# Reshaping a nanobody against a DUF7736 protein

A methionine on a helix, flanked in sequence by an arginine and a histidine, marked our site on a DUF7736 domain-containing protein from Candidatus Harrisonbacteria. Every structure and binding change here was computed, and none was measured.

The target: MEKKKFHCGDILSIITGRLLSPRRMHGVMDLLHFMTGDNGYGRDIPGASEICANHLLRQFPQLSSYEIEIALLELNKTLMSTPSHSEKKDIVVRWLEKQIKIYGAIFLVSQIPEDEWVEENHKRMIAKKK

The starting nanobody: QVQLQESGGGLVQPGGSLRLSCAASGRVSGDYVASWFRQAPGKEREFVATASGGDDPTFYADSVQGRFTVSRDNAKNTVYLQMNSLKPEDTAVYYCAILNEDPDYILGFYWGQGTQVTVSS

Predicted starting complex, target first:
């Protein structure tokens, strides 16, 4: 099973739904592509994002802490009250630096096995019909 | 918030061509990922094509590979679907969707309202 290094911001972007990656969209798409392969990330991006988020939290359970939830709520409030885009960028960078000090900057991520990806995507499609 | 407006649909004979457009407006980054889906009467919505930004790969459904081409004009925040060698089986409502980051750093997936393509002799 292949593994690859990703920035904390790449991982948190998928987990939180905020673009926190230093490589921005490229970092998000790189992580989705690595974890799901060509049949996942480019053909069902919402599904790839959801399934990858669950698997990332299984690989790195420390990222599901109450402290991250509170930090994200605080980030959201600060961004909503800040009108300048350049100031928002600085806020996000500083927020990410705080998370890096706690959890580390680099994570070694495992791929989702193809058969597991297919099964999880099938389950998601059934639930989505509701 | 992002608004998507599809256009370019219509009635065409088998073997003909159409070019669909999807114009994105509102809080759109230049780094979005765009997809086309379609839904024929009585069928589920199905994937057609994805255009990623930069050097990232494009993807096509097997049923359209070699006949359809997706492209982007980032200056206009517009995605195109060039449909050649059209068949009656391509008859559907075609939907544009994008994965976008807004200025508040929220990732969001947005859909257009669709444009009708009808291929009939």

Numbering runs sequentially along each chain, without an antibody scheme. That methionine, target M25, met binder V33, L99 and L107, while CDR3 paired its backbone with target loop residues G17 and L19. Each round, a script made swaps in the template, the best design so far.

## Round 1: R27Q, D31Y, P57M, L99H

These four swaps sharply reduced predicted binding. Binder D31 had hydrogen-bonded to the backbone of target M25, and L99 had rested against that methionine. Disturbing both may have hurt, but the variant could not be placed reliably.

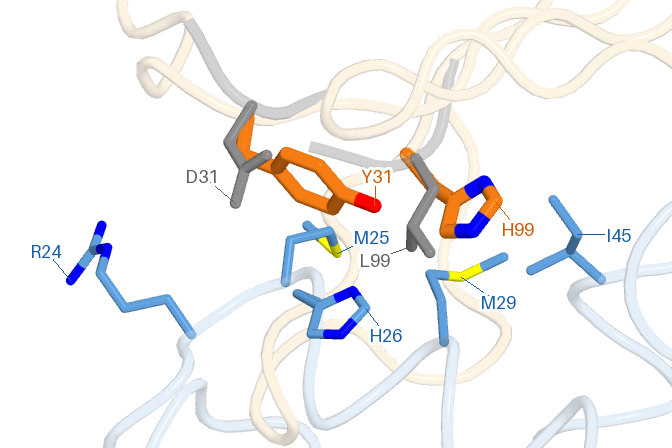
L99H and D31Y overlaid on the earlier pose near target R24, M25 and M29, with old side chains gray, new ones orange and target residues blue. Throughout, dashed lines are the polar contacts of just the one model drawn; the text goes by what most predictions agree on, which may be fewer bonds.

## Round 2: P57W, L99Y, P103E, Y105Q

This set was predicted to be strongly deleterious. In CDR3, Y105 had lain against target K88 and V92, a surface glutamine probably covers poorly. With the new binding mode uncertain, no single swap could be blamed.

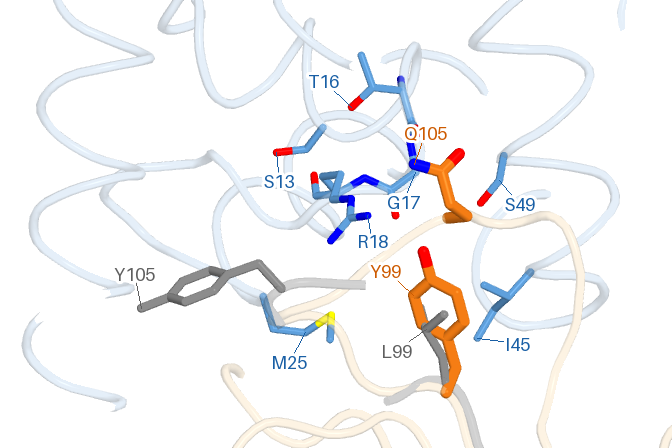
Y105Q and L99Y overlaid on the earlier pose near target G17, R18 and M25.

## Round 3: T50Y, P103W, D104Y, I106V

The variant badly underperformed in silico and found no dependable placement. Three large aromatics arrived together, one replacing binder D104, which had formed a salt bridge with target K88. Crowding was one possible cause.

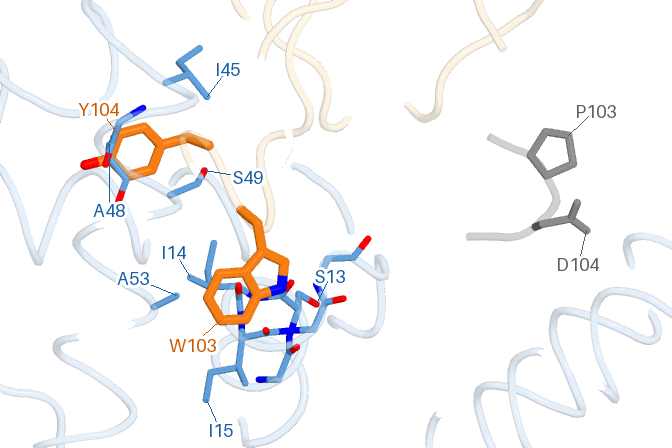
D104Y and P103W overlaid on the earlier pose near target S13, G17 and I45.

## Round 4: D104N

With D104N alone, the modelled interface improved, giving us a new template. This CDR3 aspartate had bridged to target K88 and bonded through its backbone to R18. Asparagine instead hydrogen-bonded to K88 and touched M80. A neutral amide may sit more comfortably near that greasy methionine while still satisfying the lysine.

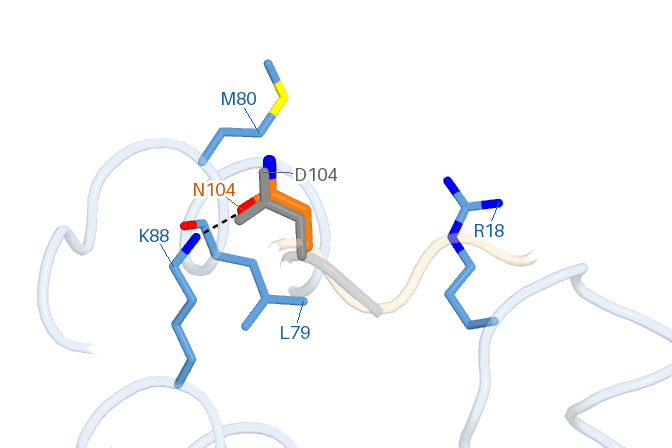
D104N beside target R18, L79, M80 and K88.

## Round 5: S35Y, E101M, Y105D, F109Y

Predicted binding fell steeply with these swaps, and the docking became uncertain. Binder E101 had formed a salt bridge with target R24, which methionine cannot do. Y105D also put a charge where a ring had met target L79, K88 and V92.

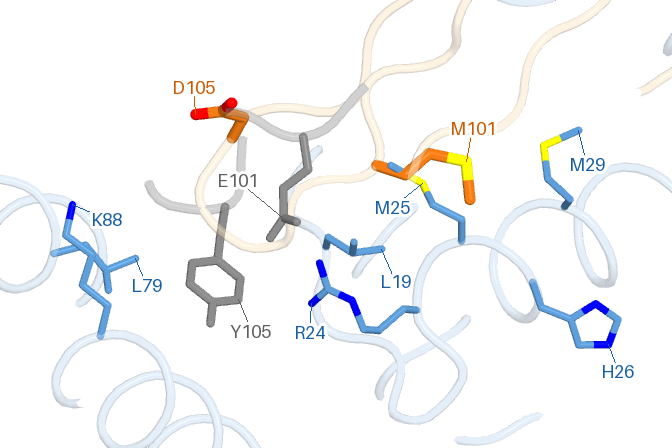
Y105D and E101M overlaid on the earlier pose near target L19, R24 and K88.

## Round 6: D31M, D56N, N104H, L107Q

This variant was expected to be a much weaker binder. Its D31 had been paired with target R24, and L107 had nestled among target G17, R18, L19 and M25. Losing that charge and that hydrophobic anchor could both matter, although no trustworthy complex emerged.

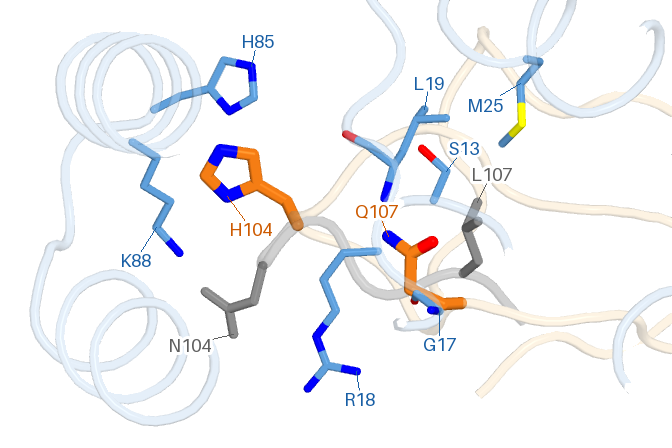
L107Q and N104H overlaid on the earlier pose near target L19, M25 and K88.

## Round 7: F59E, E101V, I106W, L107K

The modelled interface deteriorated severely under these swaps. Binder E101 gave up the charge that suited target R24, and lysine replaced L107 close to target R18, plausibly an unwelcome neighbour. The resulting geometry was too uncertain to tell.

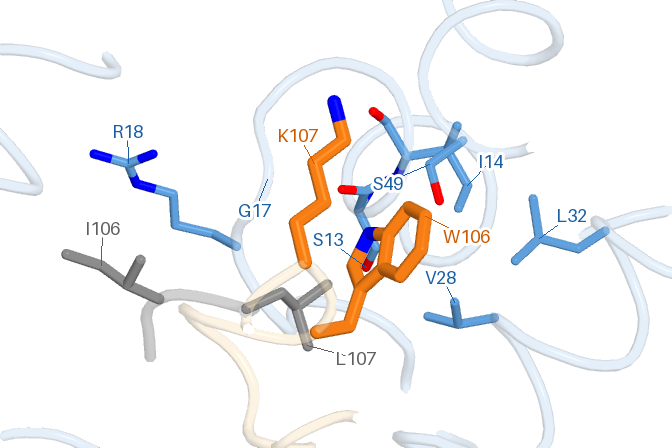
I106W and L107K overlaid on the earlier pose near target G17, R18 and L32.

## Round 8: N104D, I106R

This pair was predicted to be highly deleterious. Binder I106 had leaned against target R18, and arginine kept that contact but set two positive charges together. The nanobody shifted, and its Y105 lost target L79. Repulsion seems likely, though restoring D104 and its bridge to target K88 also undid the earlier gain.

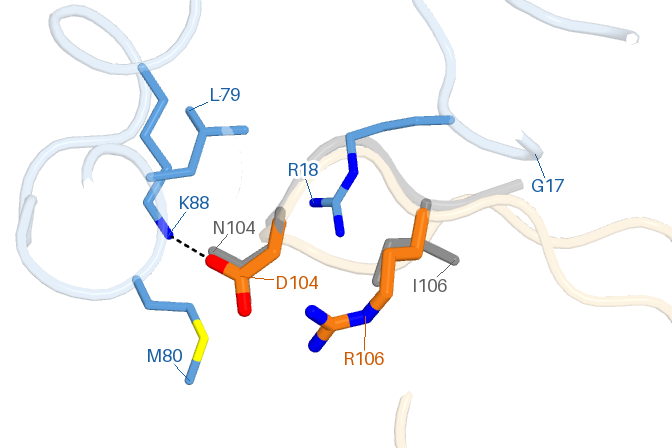
N104D and I106R beside target R18, M80 and K88.

## Round 9: D31T, S35D, F59L, L107I

These swaps underperformed by a wide margin in silico, leaving no credible docking. Threonine could not keep binder D31's salt bridge to target R24. Isoleucine may have fitted L107's niche differently, but its effect was not isolated.

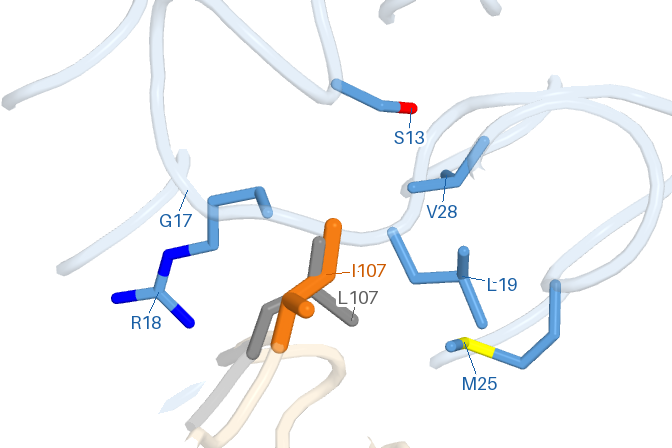
L107I beside target G17, R18, L19 and M25.

## Round 10: D31P

D31P by itself greatly reduced predicted binding. The CDR1 aspartate had paired with target R24, whereas proline has no charge and constrains the backbone. Either could explain why no reliable placement was found.

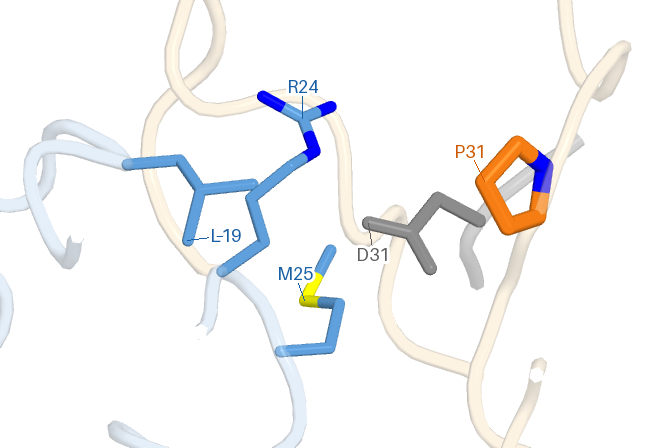
D31P overlaid on the earlier pose near target L19, R24 and M25.

## Round 11: S52Y, P103E

This pair outperformed the template in silico and replaced it. In CDR2, S52 had made no lasting contact, but tyrosine reached target M25, H26 and M29, and binder D56 gained a hydrogen bond to H26. Position 103 simply kept its backbone bond to target K88. The added ring looked the likelier contributor.

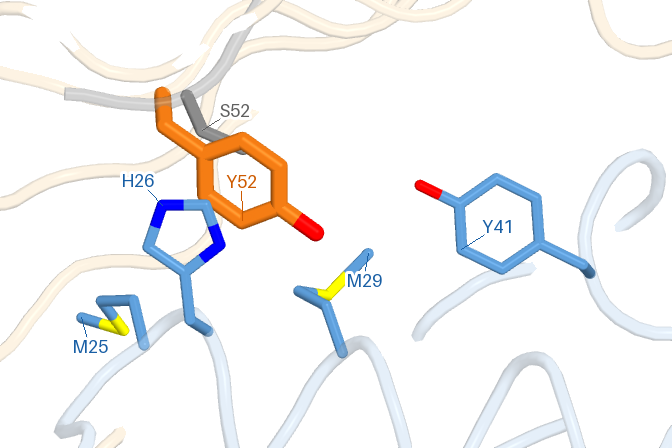
S52Y beside target M25, H26, M29 and Y41.

## Round 12: Y52S, D56L, E101W, Y105L

Predicted binding dropped heavily with this combination. Serine surrendered binder Y52's contacts, L56 could not hydrogen-bond to target H26, and L105 kept target V92 but lost K88. Although W101 touched target L19 and M25, the bridges from binder positions 101 and 31 to R24 both vanished. New hydrophobic contact apparently could not repay these losses.

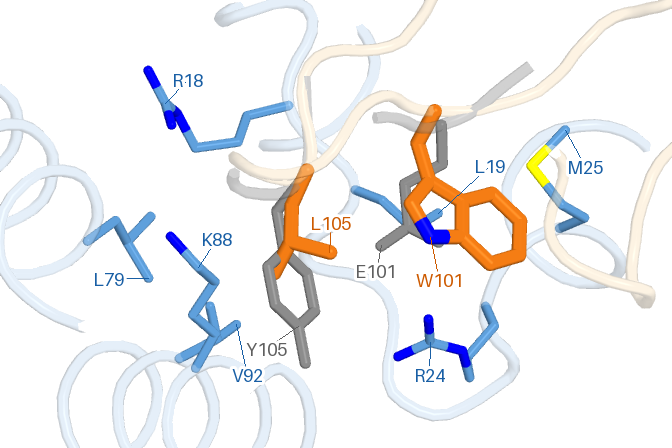
Y105L and E101W beside target L19, R24, K88 and V92.

## Round 13: G53P, L99F, N100Q, Y105F

These four were predicted to be beneficial and were carried forward. Binder P53 newly met target M25 and H26. F99 extended leucine's contact with M25 to target M29 and I45, while F105 added target H85 and K89 to K88 and V92. Q100 made no persistent contact. Fuller nonpolar packing probably helped, though the credit could not be divided.

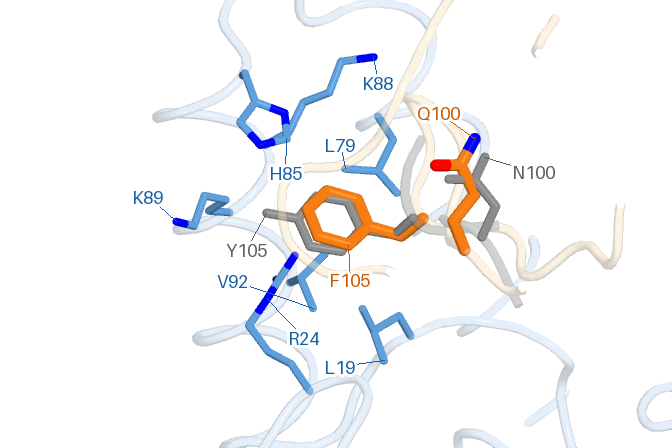
Y105F and N100Q with target L19, H85, K88, K89 and V92.

## Round 14: G30S, G54S, D55G, P57R

The modelled interface improved with this set, which became the template. Binder P57 had only grazed target H26, but arginine formed a salt bridge with target D30. Binder S54 gained a hydrogen bond to H26, and Y52 gained one to D30. Binder S30 and G55 made little or no contact, suggesting that CDR2's new polar pairings mattered most.

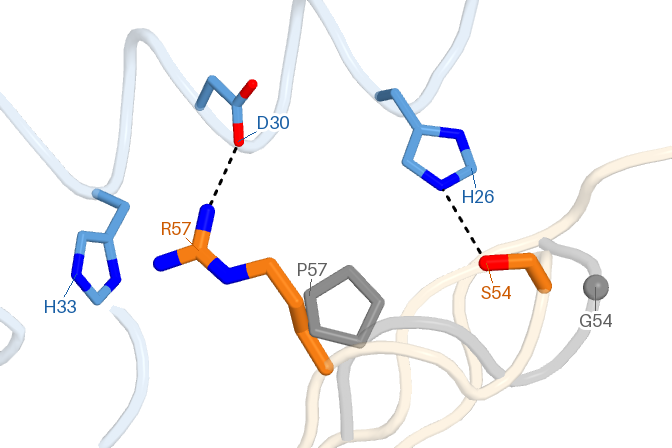
P57R and G54S beside target H26, D30 and H33.

## Round 15: V28I

V28I left predicted binding essentially unchanged and was not kept. Neither side chain at this CDR1 position engaged the target consistently.

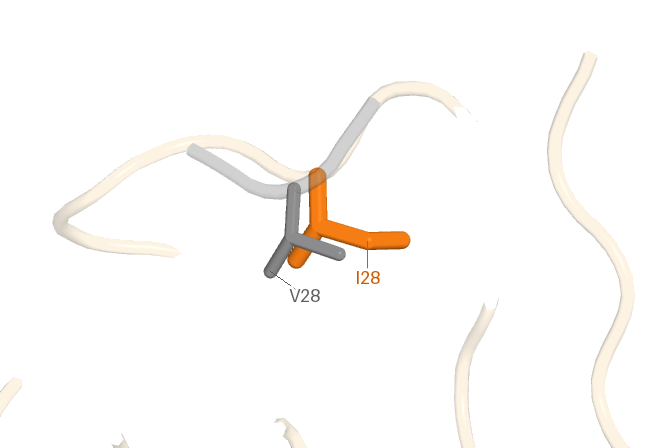
V28I, with no target residue close enough to draw.

## Round 16: D31R, T50K, D56L, N104F

We would expect a far weaker binder from this variant, whose placement was unreliable. D31R put a positive charge where aspartate had paired with target R24, and N104F removed the amide that had bonded to target K88. Either might have contributed.

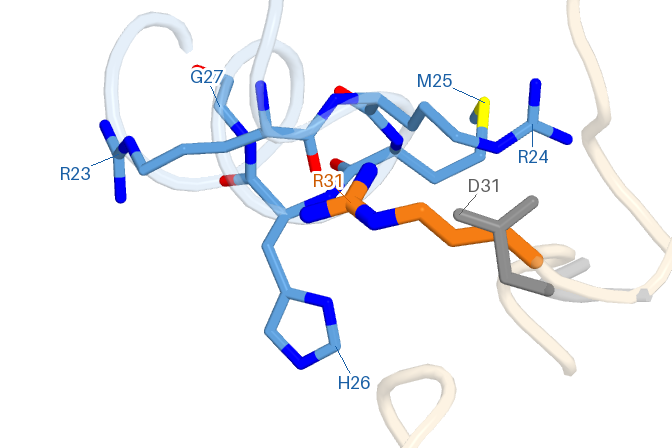
D31R overlaid on the earlier pose near target R23, R24 and M25.

## Round 17: V28I, E101A

Together these swaps markedly reduced predicted binding. V28I had been neutral alone, which pointed to E101A. Alanine still touched target L19 but lost the bridge to R24, and binder E103 and N104 lost their bonds to target K88. The glutamate may therefore steady CDR3 more widely.

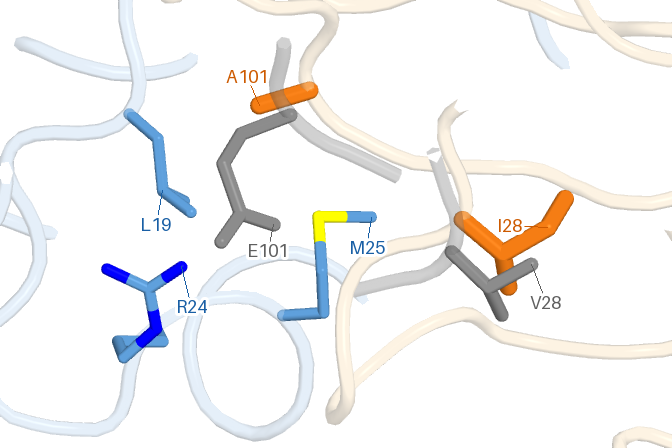
E101A and V28I, with target L19, R24 and M25.

## The resulting design

The round 14 template was best overall, combining the swaps of rounds 4, 11, 13 and 14. It far outperformed the start in silico, with a confidently modelled interface.

Its sequence: QVQLQESGGGLVQPGGSLRLSCAASGRVSSDYVASWFRQAPGKEREFVATAYPSGDRTFYADSVQGRFTVSRDNAKNTVYLQMNSLKPEDTAVYYCAIFQEDENFILGFYWGQGTQVTVSS

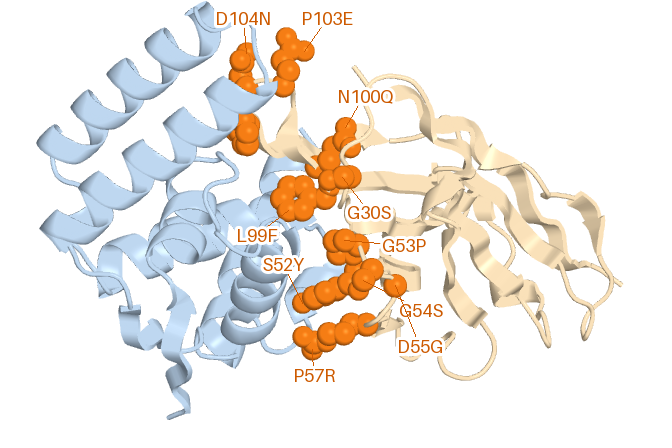
The final complex, target pale blue and binder pale orange, with side chains that differ from the start as orange spheres.

## What this target wants

The predictions favor hydrophobic cover around target M25 and M29, supplied by binder V33, Y52, F99 and L107, with F109 against target I45 and P46. They favor a phenylalanine at binder position 105 beside target K88 and V92, while CDR3 keeps its backbone paired with target G17 and L19.

Around that core, they favor acids at binder positions 31 and 101 for target R24, and a neutral amide at 104 for target K88. In CDR2, P53 and S54 suited target H26, and R57 suited target D30. Most of these choices arrived in groups, so their individual worth remains uncertain.

The predictions argue against removing either acid, placing a positive charge beside target R18, or making binder positions 105 and 107 polar.